The target is the YbjN domain-containing protein.

Target sequence: MESPPSLQLQSVAQAFGQQGWHCEPVEGREVLEAHFEAHHTHIQLHAQAFAQLNALSIVAECPLTSEPSHLAATLELLMRANKQLTLGSFEFDIDRQQLVFRITNLFDRERFDADIVSSMVHCAIAELDRIVPLVGVLTKTPADLLEDLSLPLLLEREDLLPPVPEEHTPDSLEGGWEEEL

Starting binder sequence: GKVTKEDYFNAFYDLINIVIYGKTFEEIYKKYLEFKAKSKVPKDTIEYYFNFLMERKDEVRALYKGLN

In silico complex, binder last:
């Protein structure tokens, strides 16, 4: 028989339920899995409870294929972005080719405050979604131009990147990527 | 076969390259028309992206040293 989930994990599940977020427990682990459709990408999210520590780690991730020629620049962009963050941090899982945002909090009791849990999830989704188009510019920059690309300026000028495509573009009738689903 | 979210963003990134490589508006516009004709992303969206980038051309090129 599998051990029952901790009180900590149960409280995370309850916080997700209060937000209307669908999640599934991962068998044999103190982990909940959820999926979110963000503006720029689909996000897989894991919420891991550490019952002995009263800690919660929210991990949001999406695929990012980095050519070897672009790896150093990708890591530099993420490190520069981390310097600007108040909460959490970006990671790049090189072996799994996943762009990751992680935020961890220590709680003072086994029932985790639902507002704090939901804030951690919102933060992870928003930050990962925010960085995706910047990584996109970097990834699509030809290797011979990478040294010319200003990563500090790219992080300052997110306004140069497009608004999310209108998935239901009323003017064109040509359809977007949502109309045929 | 459907146009994916990734297809939309890749089209935008490809248009950045067209805008930053071109030396003249005429060169940029010719490459844009070729791209628009071949892209599976809706033509209205490609036009919107191109106009967005051209309105900001100098700032987009400024992201890359030595292109301005």
């Amino acid at each position: 028989m599998e051990s029952p989930p901790s009180l900590q994990l149960q409280s995370v599940a309850q916080a997700f339920g209060q937000q209307g977020w669908h999640c599934e427990p991962v068998e044999g682990r103190e982990v909940l899995e959820a999926h979110f459709e963000a503006h720029h990408t689909h996000i897989q999210l894991h919420a891991q409870a550490f019952a002995q520590l009263n800690a919660l780690s929210i991990v949001a991730e999406c695929p990012l294929t980095s050519e070897p020629s672009h790896l150093a620049a990708t890591l530099e962009l993420l490190m520069r972005a981390n310097k600007q963050l108040t909460l959490g941090s970006f990671e790049f899982d090189i072996d799994r080719q996943q762009l990751v945002f992680r935020i961890t909090n220590l709680f003072d009791r086994e029932r985790f405050d639902a507002d704090i849990v939901s804030s951690m999830v919102h933060c992870a989704i928003a930050e990962l979604d925010r960085i995706v188009p910047l990584v996109g510019v970097l990834t699509k920059t030809p290797a011979d131009l990478l040294e010319d690309l200003s990563l500090p300026l790219l992080l300052e000028r997110e306004d140069l990147l497009p608004p999310v495509p209108e998935e239901h573009t009323p003017d064109s009738l040509e359809g977007g990527w949502e109309e045929e689903l | 076969g459907k146009v994916t979210k990734e297809d939309y963003f890749n089209a935008f990134y490809d248009l950045i390259n067209i805008v930053i490589y071109g030396k003249t508006f005429e060169e940029i516009y010719k490459k844009y028309l070729e791209f628009k004709a071949k892209s599976k992303v809706p033509k209205d969206t490609i036009e919107y992206y191109f106009n967005f980038l051209m309105e900001r051309k100098d700032e987009v090129r400024a992201l890359y040293k030595g292109l301005n």

All structures here are computed rather than measured, as is every verdict on whether a swap strengthens, weakens or maintains binding.

Problem: The starting binder is the first template, the design against which a mutant is judged. What does Asp44Gln, in its third helix, do?

Solution: The mutant scores about level with the template, which is kept. Neither Asp nor Gln has a lasting contact with the target, so this negative charge appears dispensable.

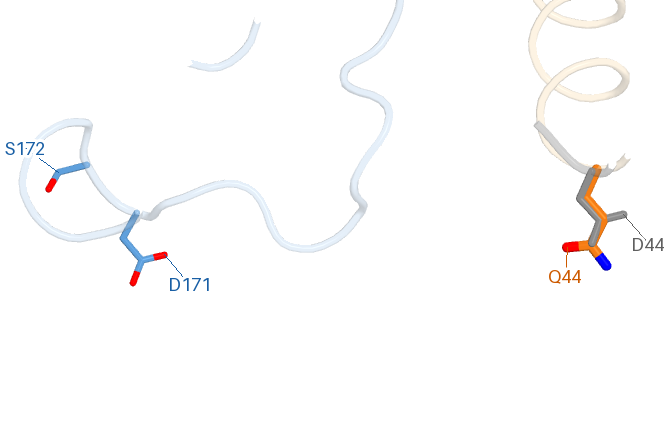
Asp44Gln with target Asp171 and Ser172; close-ups show the old side chain in gray, the new one in orange and target residues in blue. The close-ups each come from a single predicted structure, whose polar contacts are dashed; the text goes by what most predictions agree on, which may be fewer bonds.

Problem: How does Lys2Leu, in the binder's opening loop, fare?

Solution: It is predicted to be harmless but no real help, and is not carried forward. A hydrophobic side chain replaces a charged one, but neither engages the target consistently.

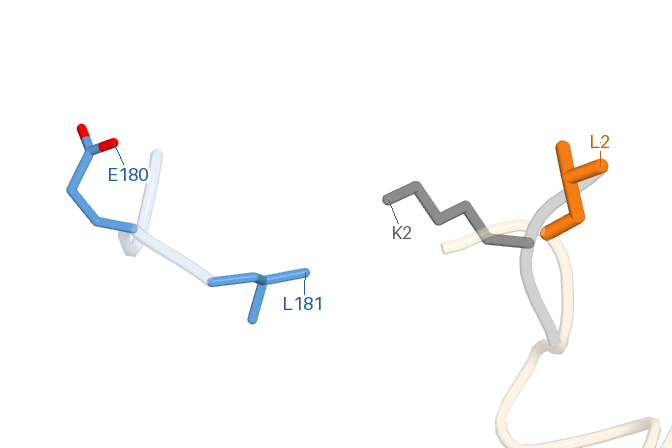
Lys2Leu, shown with target Glu180 and Leu181.

Problem: Ile16Gln/Glu59Asp alters the binder's first and third helices together. What happens?

Solution: Predicted affinity increases, and this mutant becomes the template. Ile16 only grazes target Val137, while Gln16 grazes Val137 and Leu160. Asp59 keeps the glutamate's salt bridge to target Arg157 and its contact with Leu160, and also rests against the arginine. The shorter acid may fit more snugly, but neither swap is tested alone, so neither can take the credit.

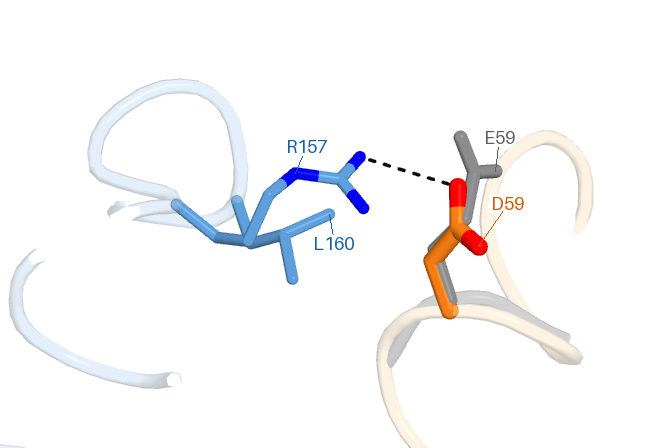
Glu59Asp, shown with target Arg157 and Leu160.

Problem: What follows from Asp59Gln, which puts a neutral amide at the same third-helix position?

Solution: The mutant scores below the template, so Asp59 stays. Gln still lies against target Arg157 and Leu160 but cannot form the salt bridge, which suggests that the charge matters. Elsewhere, binder Lys5 loses contact with target His39.

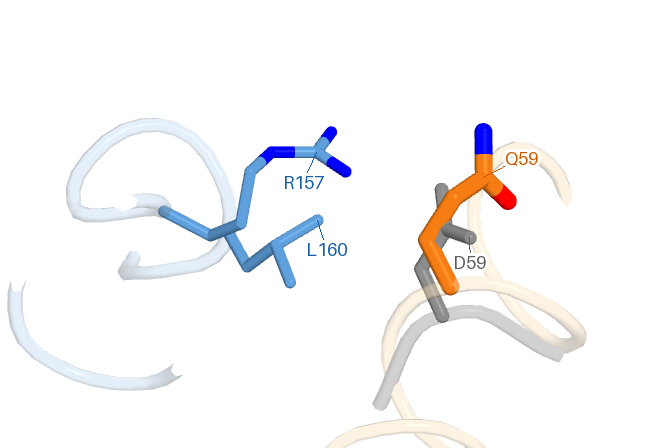
Asp59Gln, shown with target Arg157 and Leu160.

Problem: How does Phe12Arg/Ala62Leu, in the first and third helices, compare with the template?

Solution: The pair is predicted to be harmful and is dropped. Phe12 covers target Leu161, Pro162 and Pro163, whereas Arg reaches only Pro162, hydrogen-bonding to its backbone. Binder position 62 just brushes target Leu153 as either Ala or Leu. Other contacts shift too: binder Phe9, for example, trades target His40 and Pro162 for Gly136. A charged side chain plausibly suits this nonpolar loop less well than a ring, though the effects of the two swaps cannot be separated.

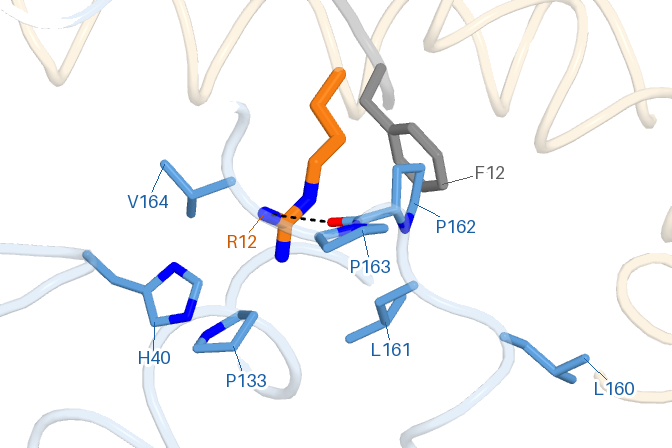
Phe12Arg, shown with target His40, Pro133 and Leu160 through Val164.

Problem: What is the effect of Asp59Trp, which places a large aromatic ring in the third helix?

Solution: Predicted affinity decreases sharply, and the template is unchanged. The mutant cannot be placed reliably on the target, so its contacts are unknown. Trp lacks the charge that pairs with target Arg157, as Gln does, and its bulk may be a further burden beside Leu160.

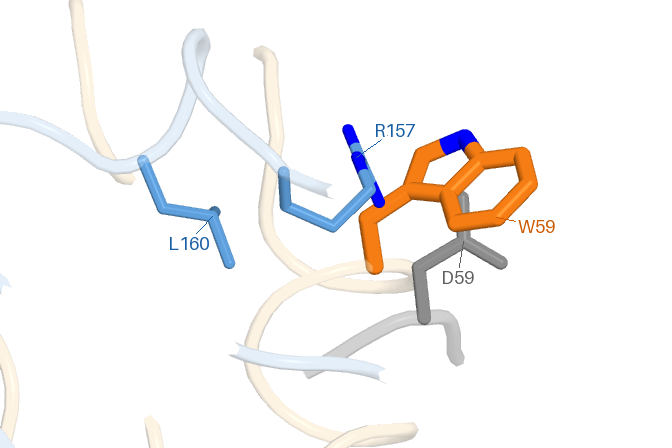
Asp59Trp, shown with target Arg157 and Leu160.

Problem: Tyr48Trp enlarges an aromatic side chain earlier in the third helix. How does it score?

Solution: It scores above the template and is carried forward. Tyr48 touches target Pro163, and Trp keeps that contact while extending to His168. The broader ring may offer these cyclic side chains more surface. Meanwhile, binder Asn10 gains contact with target Lys140, and binder Leu63 loses target Leu154.

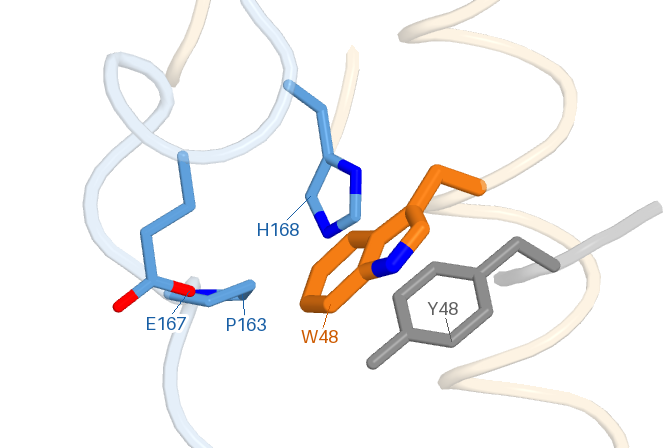
Tyr48Trp, shown with target Pro163, Glu167 and His168.

Problem: What does Tyr21Leu do in the binder's first helix?

Solution: The swap is predicted to be helpful and joins the template. Tyr21 lies against target Pro142 and Leu145 and hydrogen-bonds to Asp144, while Leu merely skims the first two. Binder Asn17 also loses touch with target Pro142. These thinner contacts do not explain the gain.

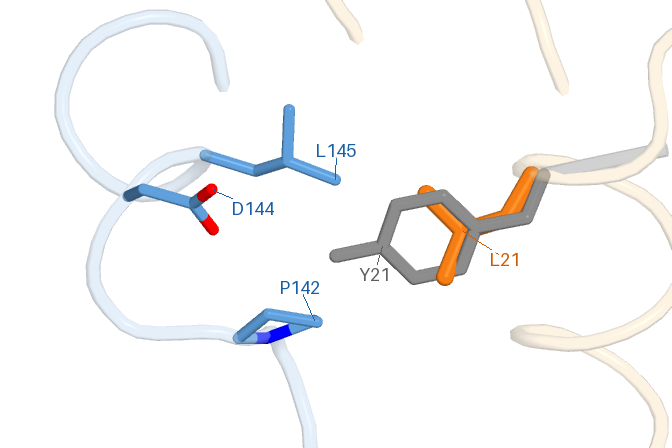
Tyr21Leu, shown with target Pro142, Asp144 and Leu145.

Problem: Lys65His changes the loop after the binder's third helix. What is the result?

Solution: The mutant scores far below the template, so Lys65 is retained. The lysine leans on target Asp148, and their backbones share a hydrogen bond. His could in principle make that bond, so the loss may reflect a preference for a flexible, positive side chain near the acid. With no trustworthy model of the mutant complex, this remains a guess.

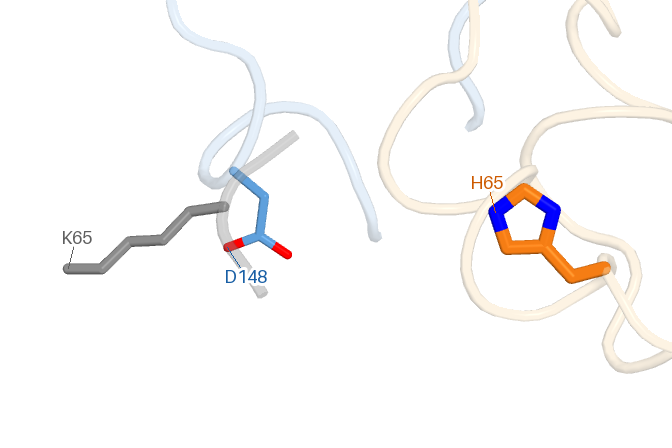
Lys65His, laid onto the template's pose, with target Asp148.

Problem: How does the binder respond to Tyr13Glu, in the middle of its first helix?

Solution: A large decrease in predicted affinity rules the swap out. Tyr13 hydrogen-bonds to the backbone of target Pro133 and touches Gly136, Val137, Lys140 and Pro162. Glu keeps only Gly136 and Lys140, and binder Phe12 loses target Pro163. The ring seems to bridge a target helix and loop in a way the acid cannot, even with a lysine nearby.

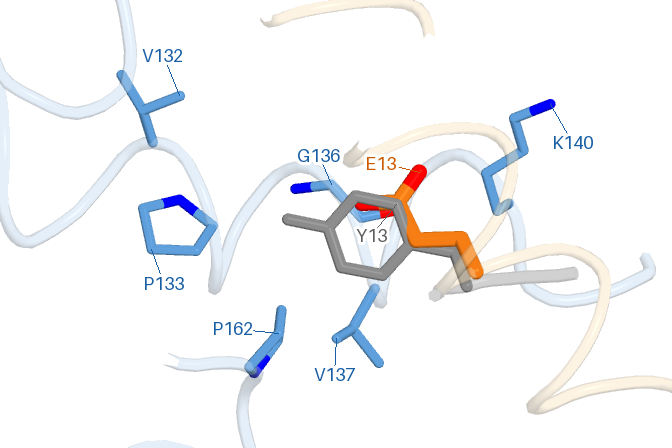
Tyr13Glu, shown with target Pro133, Gly136, Val137, Lys140 and Pro162.

Problem: Tyr8Val replaces another first-helix ring with a small, branched side chain. What happens?

Solution: Predicted affinity increases, and Val8 enters the template. It keeps the tyrosine's contact with target Pro165 and adds His168. Binder Phe9 now reaches target Val164, and binder Tyr49 hydrogen-bonds to the backbone of target Pro163. The smaller side chain may let this target loop settle closer.

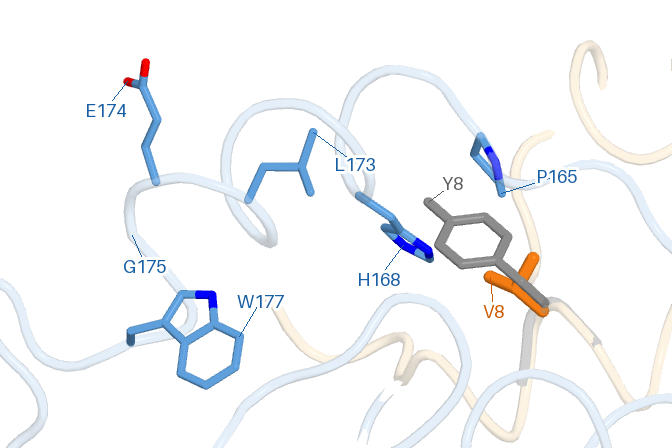
Tyr8Val, shown with target residues including Pro165, His168 and Trp177.

Problem: What comes of Phe12Met, which exchanges one hydrophobic side chain for another in the first helix?

Solution: It is predicted to be very harmful, and Phe12 stays. Of target Leu161, Pro162 and Pro163, Met holds only Pro162. Binder Val8, Trp48 and Asp59 also lose some contact with the target. Arg at this position shows the same narrowed reach, suggesting that the loop needs a broad, flat ring and that hydrophobicity alone is not enough.

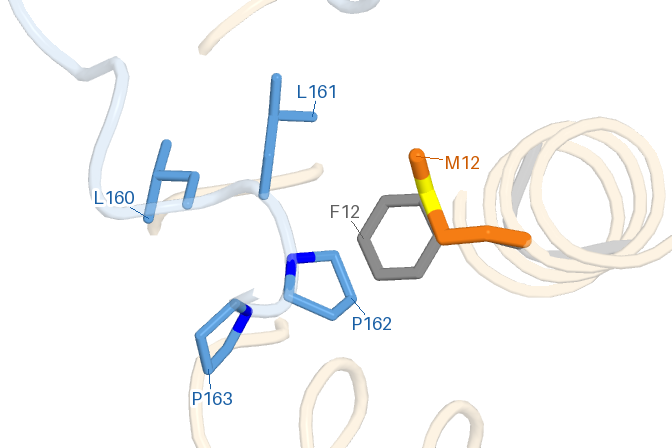
Phe12Met, shown with target Leu160 through Pro163.

Problem: Where does Gln16Asp, also in the first helix, rank?

Solution: It scores below the template and is set aside. Both side chains make only glancing contact with target Val137, so the contacts give no clear reason. A charge beside a nonpolar residue, or aspartate's low tendency to form helices, could contribute.

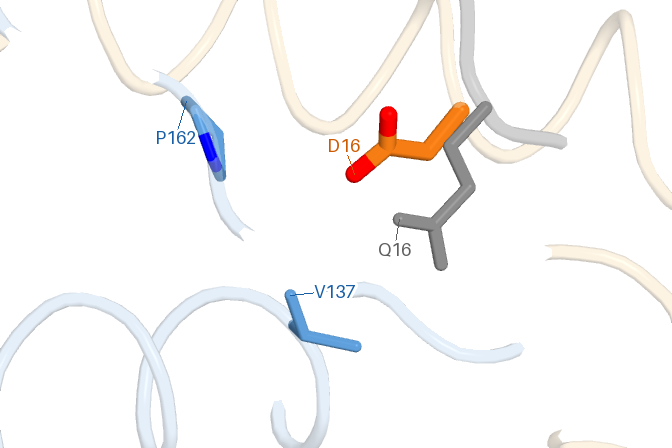
Gln16Asp, shown with target Val137 and Pro162.

Problem: Trp48Thr trades a third-helix ring for a small polar side chain. How does the mutant fare?

Solution: Predicted affinity is essentially unchanged, and the template keeps Trp48. Trp lies along target Pro163, Val164 and Pro165, whereas Thr has no persistent partner. The contacts do not account for the tie, which cautions against attributing the earlier Tyr48Trp gain simply to a larger surface.

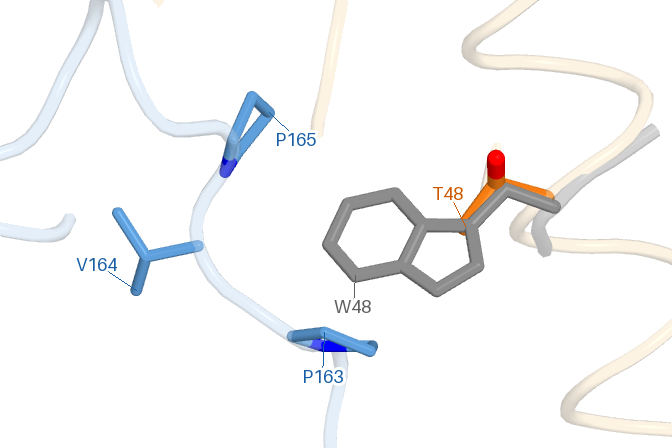
Trp48Thr, shown with target Pro163, Val164 and Pro165.

Problem: Phe9Leu/Tyr64Leu puts leucines in the binder's first helix and closing loop. What is the outcome?

Solution: This mutant scores far below the template and is not kept. Leu9 retains target His40 and Pro162 but gives up Val164 and Pro165. Leu64 retains target Asp148 and Leu149 but loses Leu145 and Thr141, including the hydrogen bond to the latter. Binder Tyr49 also loses its bond to target Pro163. Both leucines reach less of the target than the rings do, and either or both could be responsible.

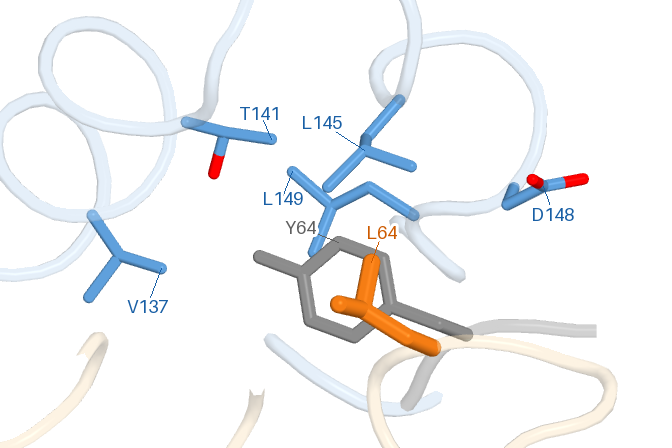
Tyr64Leu, shown with target Val137, Thr141, Leu145, Asp148 and Leu149.

The best design overall carries Tyr8Val/Ile16Gln/Tyr21Leu/Tyr48Trp/Glu59Asp. It scores far above the starting binder, and its interface is modelled with confidence.

Final binder sequence: GKVTKEDVFNAFYDLQNIVILGKTFEEIYKKYLEFKAKSKVPKDTIEWYFNFLMERKDDVRALYKGLN

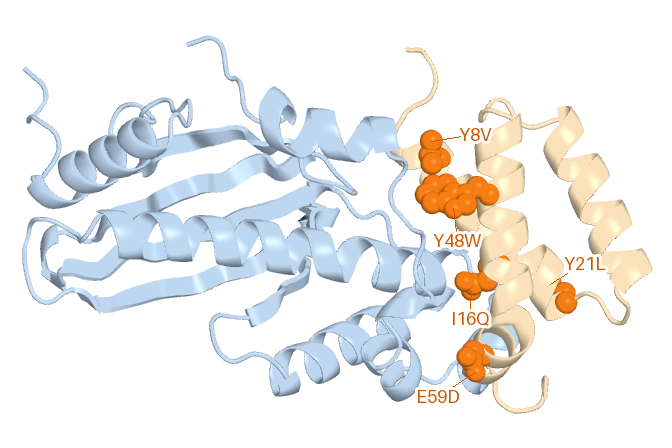
The final complex, with the target in pale blue, the binder in pale orange and side chains that differ from the start as orange spheres.

The predictions favor a binder that meets the target's proline-rich loop, Leu161 through Pro165, with aromatic rings. Binder Phe12 is the clearest case, alongside Tyr13, which also reaches the target helix at Gly136, Val137 and Lys140. Binder Phe9 on the same loop and Tyr64 at target Thr141 look worth keeping, although they are tested only as a pair. The models also favor an acid at binder position 59 to pair with target Arg157, and Lys65 beside target Asp148. Binder Lys5, Phe52 and Leu63 contribute further contacts but are never varied.

Elsewhere on the binder, smaller nonpolar side chains score above Tyr at positions 8 and 21. Position 48 does better with Trp than Tyr yet tolerates Thr, and the swaps at 2 and 44 make little difference. The predictions argue against removing the rings at 12 and 13, replacing those at 9 and 64 together with Leu, neutralizing position 59, and placing Asp at 16 or His at 65.